User: The target is a DUF393 domain-containing protein from an unclassified Cenarchaeum, and the binder is a 64-residue minibinder.
Target sequence: MQLPIMLYDDTCKMCHRFALVVDALSGSNLTIIGHYTPEGKRIRKQILDDTATDMFWVITKIGAYGGRAAIIPLIQSILTTKDGLGMKHDDAKCSNECNILLRSYSLVTHSRHIPFEVPRDSI
Starting binder sequence: NLKEIETFKKLHAGMMAVIIEESLEYIEKEKSGMKKKEKIEFFKEIMKQGGKLFEDTLETLLNQ

Structure prediction before any mutation:
């Protein structure tokens, strides 16, 4: 799977709408994957951890960036990405129970960074 | 970098619009008895955090 990749909470309506904004800005050229899809689960097991579902992530060649730390990598990925898979639709339309207050707060407060020792071209 | 700043402006505008719209929908839908003062404080905190994110990100982009 080609980098960069954005991961988001595909069970949360607000998070899904945020991913739709990103998809529009990137012209559907950025690979955007839901946390709870088969691909999202594999990425979390391989690169992140089981607790990583509380924020969105941008995975680049040099590391994984979550939450606030991902904003600049996200901007750069939107501008530079080519030939990504775009956004997989849309199970997030389910409007599953989503604590809007916690999600709104976490979107602006959570920050994580996992550097890679060796740059990766894919995952 | 002007392209990064322009992209950030659009991203930030979209992000804040989504947060505000979802928050208003949640408050209206719950009709939870959330008091006017509590609603105002919630939105003030969201706007404060959004503003700080915007300032920090813009400063970083300008220093590149």
């Amino acid at each position: 799977m080609q980098l960069p990749i954005m991961l988001y909470d595909d069970t949360c309506k607000m998070c899904h709408r945020f991913a739709l904004v990103v998809d529009a800005l990137s012209g559907s050229n950025l690979t955007i994957i839901g946390h709870y899809t088969p691909e999202g689960k594999r990425i979390r097991k391989q690169i992140l951890d089981d607790t990583a579902t509380d924020m969105f992530w941008v995975i680049t060649k040099i590391g994984a960036y979550g939450g606030r730390a991902a904003i600049i990598p996200l901007i750069q990925s939107i501008l530079t990405t080519k030939d990504g898979l775009g956004m997989k639709h849309d199970d997030a339309k389910c409007s599953n129970e989503c604590n809007i207050l916690l999600r709104s707060y976490s979107l602006v407060t959570h920050s994580r960074h996992i550097p890679f020792e060796v740059p990766r071209d894919s995952i | 970098n002007l392209k990064e700043i322009e992209t950030f402006k659009k991203l930030h505008a979209g992000m804040m619009a989504v947060i505000i719209e979802e928050s208003l929908e949640y408050i209206e839908k719950e009709k939870s008895g959330m008091k006017k003062k509590e609603k105002i404080e919630f939105f003030k905190e969201i706007m404060k955090q959004g503003g700080k994110l915007f300032e920090d990100t813009l400063e970083t982009l300008l220093n590149q």
Structures and binding outcomes alike are computed here; none of them is a laboratory measurement. The first mutant carries F8Q and E21F, both in the binder's helix 1. Is it predicted to bind the target more tightly than the working design does?

Expert: No, far less tightly, by prediction. In the working design, binder F8 rests against the target's I71 and I75, while binder E21 forms a salt bridge with the target's R17. The mutant has no reliably modelled pose, so its new contacts can't be read. A likely reason is that F8Q puts a polar side chain against two greasy residues while E21F gives up a charge pairing. The two substitutions came together, so the blame can't be divided. The starting design remains the working design.

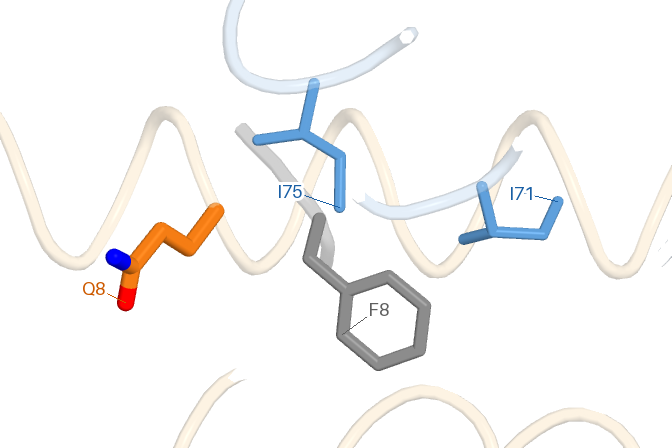
F8Q in close-up, laid onto the earlier design's pose, with the old side chain gray, the new one orange, and the target's I71 and I75 blue. The close-ups each come from a single predicted structure, whose polar contacts are dashed; the description keeps to bonds found in a majority of the models.

User: Next is V18I in helix 1 with Q49E in helix 2. What are they predicted to do to affinity for the target?

Expert: They raise it, according to the prediction. I18 keeps V18's contacts with the target's M14 and R17, and the larger side chain may fill that spot a little better. E49 still touches the target's V108 and adds T109. Elsewhere, binder I19 gains the target's S104, while binder E4 loses its hydrogen bond to the target's Q76. Which substitution helps is not resolved. Both are carried forward, so the working design now has I18 and E49.

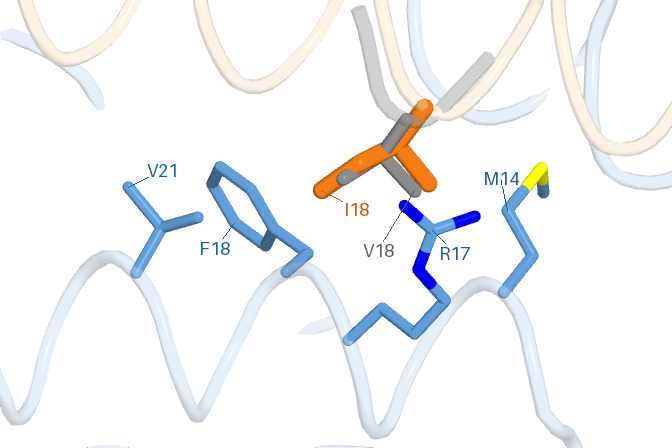
Close-up of V18I beside the target's M14, R17, F18 and V21.

User: Now S23T in helix 1 and L61M near the end of helix 2. Is this mutant predicted to impair binding?

Expert: No; binding is predicted to stay about the same. S23 has a hydrogen bond to the target's S104, and T23 keeps it. L61 lies against the target's I72, and M61 does too. Both swaps are conservative, one hydroxyl for another and one greasy side chain for another, which probably explains the small effect. The mutant is not adopted, so S23 and L61 stay.

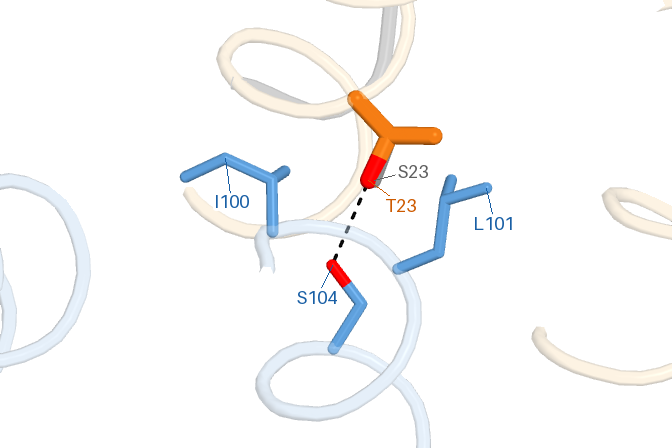
Close-up of S23T with the target's I100, L101 and S104.

User: Compare the I18W, L53D mutant with the working design: which is predicted to bind the target more tightly?

Expert: The working design, by a wide margin in the prediction. Binder I18, in helix 1, touches the target's M14 and R17; binder L53, in helix 2, touches the target's R68 and I71. No dependable pose is modelled for the mutant, so neither new side chain can be placed. Tryptophan may be too bulky for position 18, but L53D also puts a charge where a greasy side chain was, and the pair can't be separated. I18 and L53 are kept.

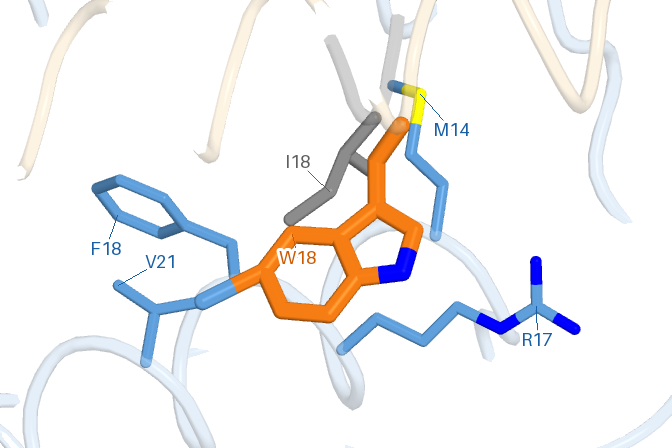
Close-up of I18W near the target's M14, R17, F18 and V21.

User: Would a mutant with K3P, early in helix 1, and I46E, in helix 2, be expected to bind more weakly than the working design, or more strongly?

Expert: Much more weakly, most likely. P3 keeps K3's contact with the target's L79. The larger change is at position 46: I46 sits against the target's S104 and Y105, whereas E46 turns up beside the target's R103 instead. Several greasy contacts go as well, including F8 with the target's I71 and I19 with its L107. Trading a greasy side chain for a charged one at 46 is a plausible cause, though K3P may contribute. Neither substitution is kept.

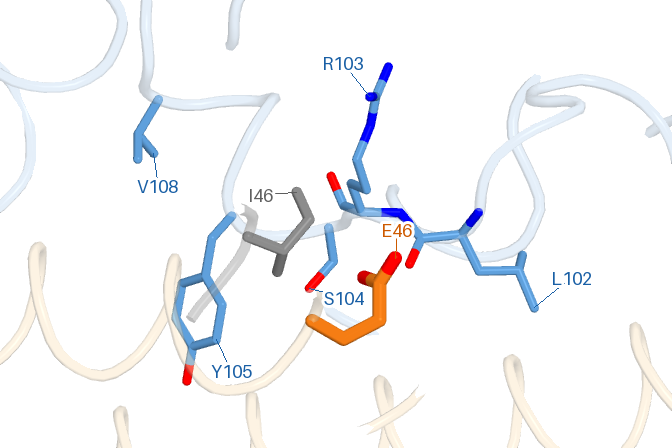
Close-up of I46E with the target's L102, R103, S104, Y105 and V108.

User: True or false: compared with the working design, I18E plus S23K, both in helix 1, is predicted to change binding very little?

Expert: False; binding is predicted to deteriorate badly. I18 has its contacts with the target's M14 and R17, and S23 its hydrogen bond to the target's S104. The mutant lacks a trustworthy modelled pose, so what E18 and K23 would touch is unknown. One possible reason is the placing of two charged side chains where the working design has a greasy one and a small polar one. Their separate effects remain open, and I18 and S23 stay.

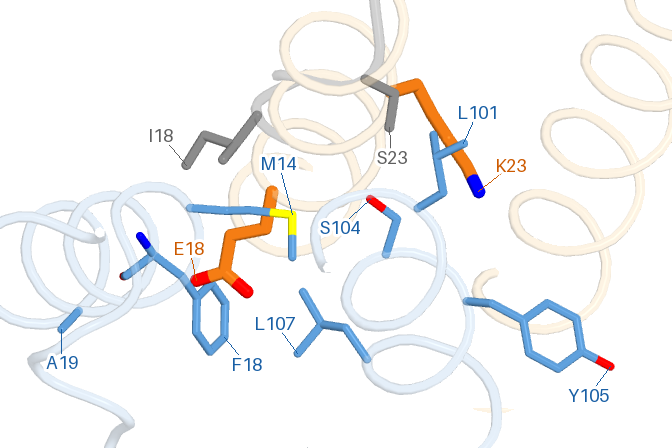
I18E and S23K laid onto the earlier design's pose, with the target's M14, F18, A19, L101, S104, Y105 and L107.

User: What about L11Y in helix 1 with D56H in helix 2? Is that mutant predicted to bind more tightly than the working design?

Expert: No, far less tightly, the prediction says. Binder L11 nestles among the target's F18, L25 and L74, and binder D56 makes a salt bridge with the target's R68. Again the modelled pose is too uncertain to show replacement contacts. Tyrosine is larger than leucine and carries a polar hydroxyl, which may suit that greasy cluster poorly. D56H also removes an acidic partner for R68, so the cause is shared or unknown. L11 and D56 are retained.

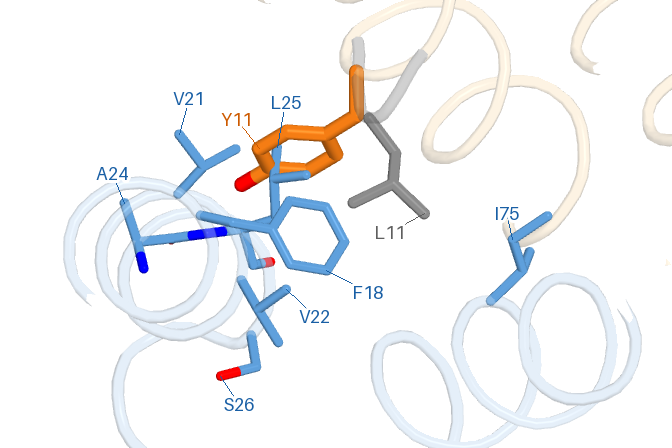
L11Y laid onto the earlier design's pose, with the target's F18, V21, V22, A24, L25, S26 and I75.

User: A basic question, perhaps, but what are M15Y in helix 1 and L53N in helix 2 predicted to do to affinity?

Expert: Together they reduce it sharply in the prediction. Y15 holds on to both of M15's partners, the target's F18 and L107. N53 does worse than L53: the contacts with the target's R68 and I71 shrink to a slight brush with R68 and V108. Binder S23 also loses its hydrogen bond to the target's S104, and I27 its contact with L101. Asparagine's shorter, polar side chain may be part of the problem, but M15Y can't be cleared. M15 and L53 stay.

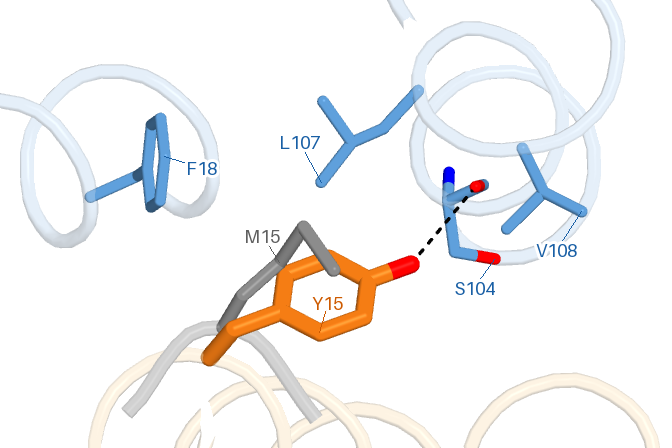
Close-up of M15Y with the target's F18, S104, L107 and V108.

User: Does the mutant with Y26H in helix 1 and T57Y in helix 2 look impaired in its predicted binding?

Expert: Yes, severely impaired by prediction. Y26 lies against the target's I100 and L101, and T57 against the target's I72. The model doesn't settle on a pose for the mutant, so the new contacts are unknown. Histidine is smaller and more polar than tyrosine, which may weaken the greasy contact at 26, while T57Y adds considerable bulk at 57. The prediction doesn't say which matters more. Y26 and T57 remain.

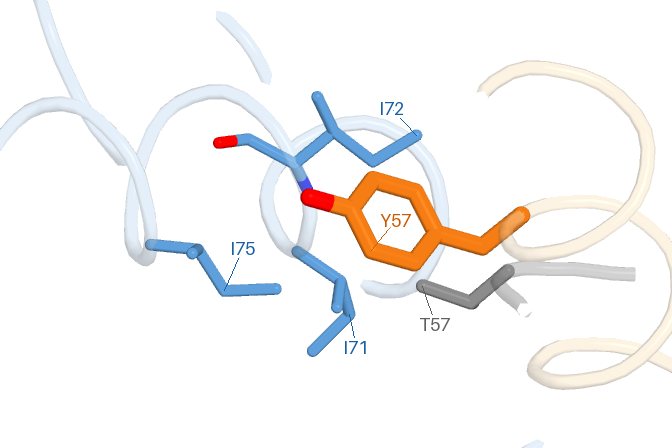
T57Y laid onto the earlier design's pose, with the target's I71, I72 and I75.

User: Compare the M34K, K39M mutant, with both substitutions in helix 2, against the working design: which is predicted to bind more tightly?

Expert: The mutant. M34 touches the target's L101, and K34 has no lasting contact with the target. K39 has none to begin with, but M39 reaches L101, so the greasy contact is in effect handed from one position to the other. F42 also gains the target's L102 and Y105. There are losses too: S23's hydrogen bond to S104 and E25's salt bridge with K13. A greasy side chain at 39 suits L101, which may help, though the pair was tested only together. K34 and M39 join the working design.

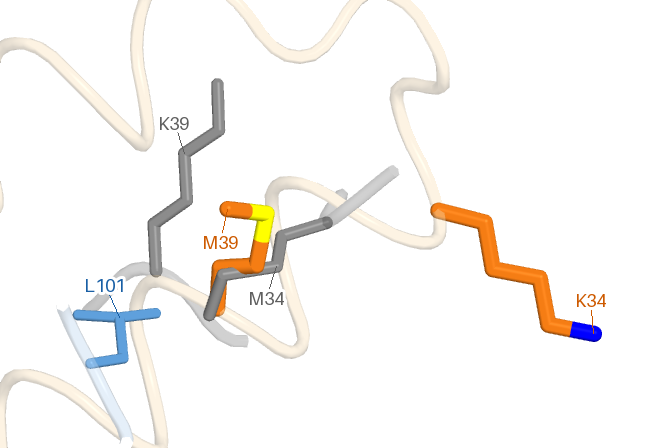
Close-up of K39M and M34K with the target's L101.

User: Would L11K in helix 1 with E49Q in helix 2 be expected to bind more weakly than this new working design, or more strongly?

Expert: Far more weakly, most likely. L11 is still surrounded by the target's F18, L25 and L74, and E49 touches the target's T109. No pose is modelled with confidence for the mutant. A positive charge in a greasy cluster is a reasonable suspect. E49Q restores the side chain the starting design had, but its own share isn't isolated. L11 and E49 are kept.

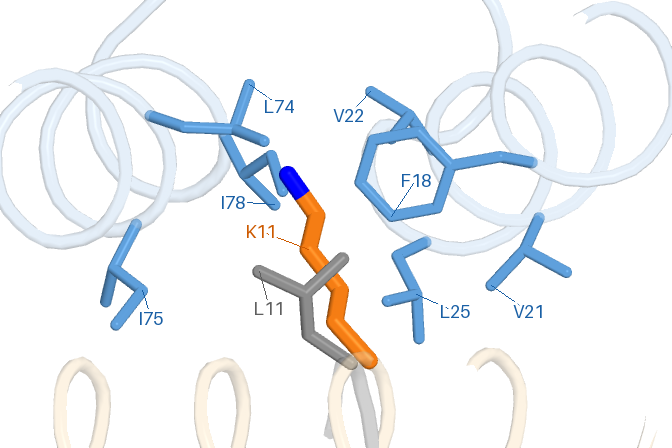
L11K laid onto the earlier design's pose, with the target's F18, V21, V22, L25, L74, I75 and I78.

User: True or false: K10D in helix 1 with D56N in helix 2 is predicted to change binding very little?

Expert: True; the two are predicted to be about equal. D10 keeps K10's contact with the target's L25 despite the reversed charge. N56 only grazes the target's R68, where D56 has a salt bridge. Losing that bridge seems to cost little here, perhaps because asparagine is still polar, although a small loss could be masked by K10D. The working design keeps K10 and D56.

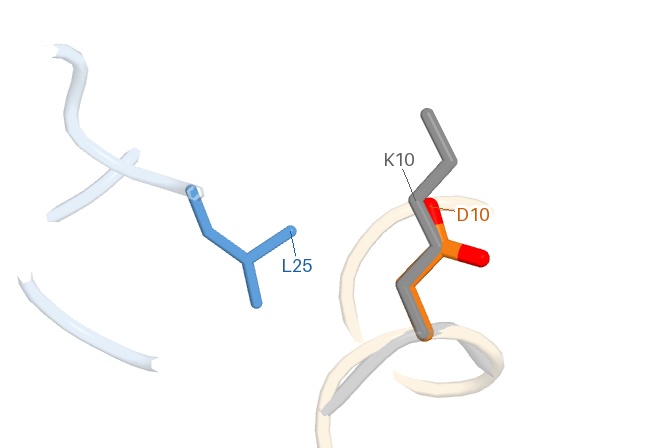
Close-up of K10D beside the target's L25.

User: Is the mutant with Y26F in helix 1 and E49M in helix 2 predicted to bind more tightly than the working design?

Expert: No, just about as tightly. F26 keeps the target's I100 and L101 and loses only N99. M49 still touches the target's T109, as E49 does. The retained aromatic ring probably accounts for most of what Y26 does here, and a negative charge at 49 doesn't appear essential. Y26 and E49 stay in place.

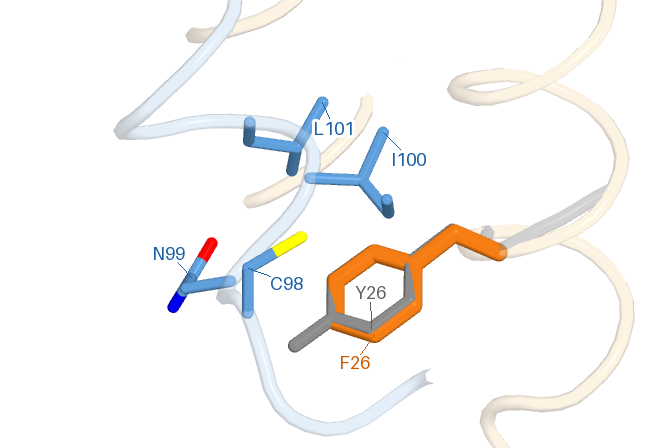
Close-up of Y26F with the target's C98, N99, I100 and L101.

User: What are F8W and S23D, both in helix 1, predicted to do to affinity for the target?

Expert: They raise it in the prediction. W8 keeps F8's greasy partners, the target's I71 and I75. At 23, serine has only faint contact with the target's I100, L101 and S104; D23 touches L101 properly and forms a hydrogen bond to S104. Binder Y26 now also makes a hydrogen bond to the backbone of the target's C98, while M15 loses L107. The added polar contact at 23 may help, but F8W could matter as well. W8 and D23 are carried forward.

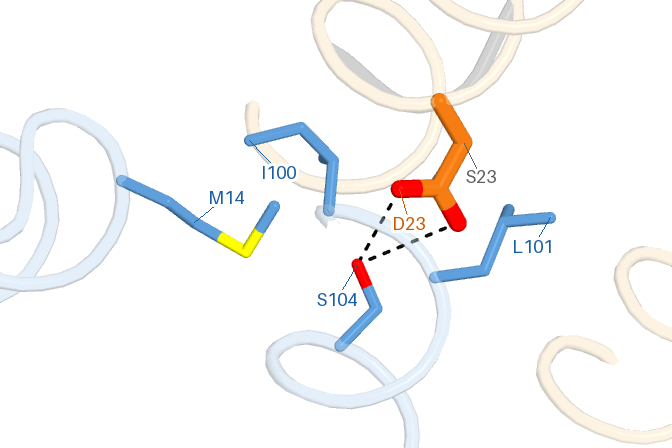
Close-up of S23D with the target's M14, I100, L101 and S104.

User: Now E49I and L53F, both in helix 2. Do they impair predicted binding?

Expert: No; it is predicted to remain about the same. I49 touches the target's Y105 and V108 as well as T109, and F53 adds I71 to L53's contacts with R68 and V108. Against that, Y26 loses its hydrogen bond to the C98 backbone, and T57 loses the target's I71 and I72. Those losses may offset the new greasy contacts. E49 and L53 are retained.

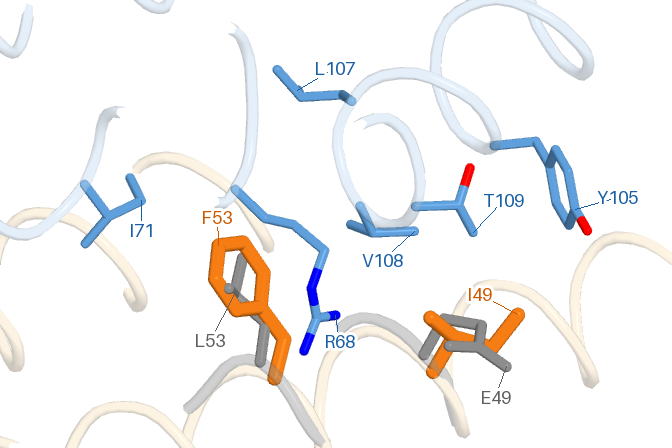
Close-up of E49I and L53F with the target's R68, I71, Y105, L107, V108 and T109.

User: And G50N with D56E, also in helix 2: which is predicted to bind more tightly, that mutant or the working design?

Expert: Neither; they look roughly equivalent in the prediction. N50 makes a fuller contact with the target's V108 than G50 does, without a visible gain in binding. E56 preserves D56's salt bridge with the target's R68, as expected from a side chain of the same charge. G50 and D56 stay.

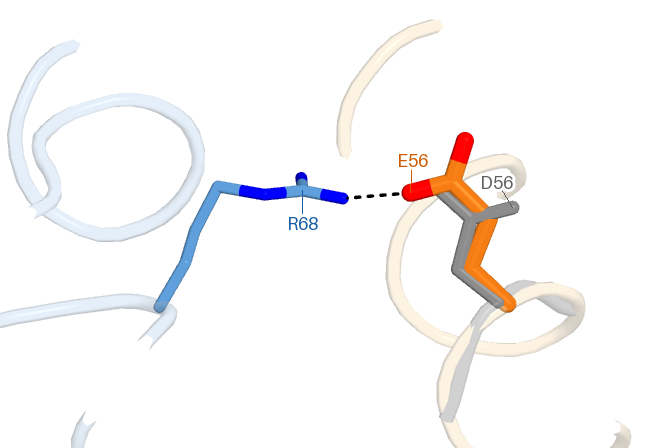
Close-up of D56E beside the target's R68.

User: Which sequence is the overall best, then, and how does it compare with the start?

Expert: It is the working design carrying V18I, Q49E, M34K, K39M, F8W and S23D, and it is predicted to bind far more tightly than the starting design.
Final binder sequence: NLKEIETWKKLHAGMMAIIIEEDLEYIEKEKSGKKKKEMIEFFKEIMKEGGKLFEDTLETLLNQ

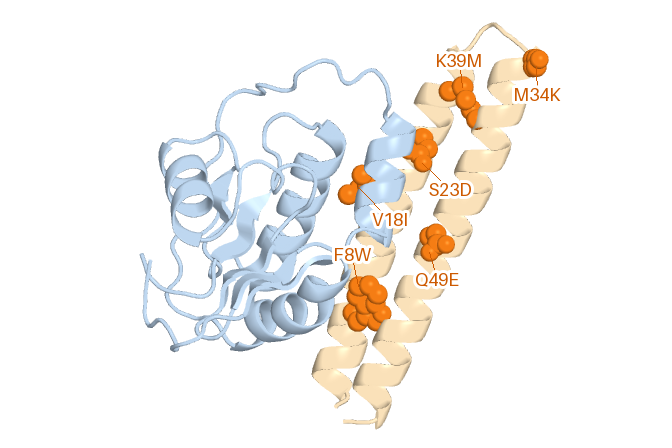
The whole final complex, with the target pale blue, the binder pale orange, and the side chains that differ from the start shown as orange spheres.

User: What do the predictions suggest this target wants from a binder?

Expert: They favor two helices with greasy side chains along the face that meets the target. In helix 1, position 8 wants a large aromatic against the target's I71 and I75, and position 11 a leucine among F18, L25 and L74; both mutants that changed L11 fared far worse, though each had a second substitution. Position 18 favors isoleucine by M14 and R17, and tryptophan or glutamate there appeared only in much weaker pairs. Position 26 does well with tyrosine or phenylalanine near I100 and L101.

In helix 2, M39, F42 and I46 cover the target's L101 and its neighbors, and L53 meets R68 and V108. Leucine or phenylalanine is tolerated at 53, while aspartate and asparagine occurred only in far weaker mutants.

Polar groups have their place at the edges. E21 and E22 pair with the target's R17, and D23 bonds to S104. D56 pairs with R68, but that bridge looks helpful at most, since D56N came through in a mutant with little change. Positions 10 and 49 look forgiving.

The main thing to avoid is a charged or strongly polar side chain where the binder meets the target's greasy residues. Because the substitutions were tested in pairs, each of these lessons is a computed tendency, not a proven rule.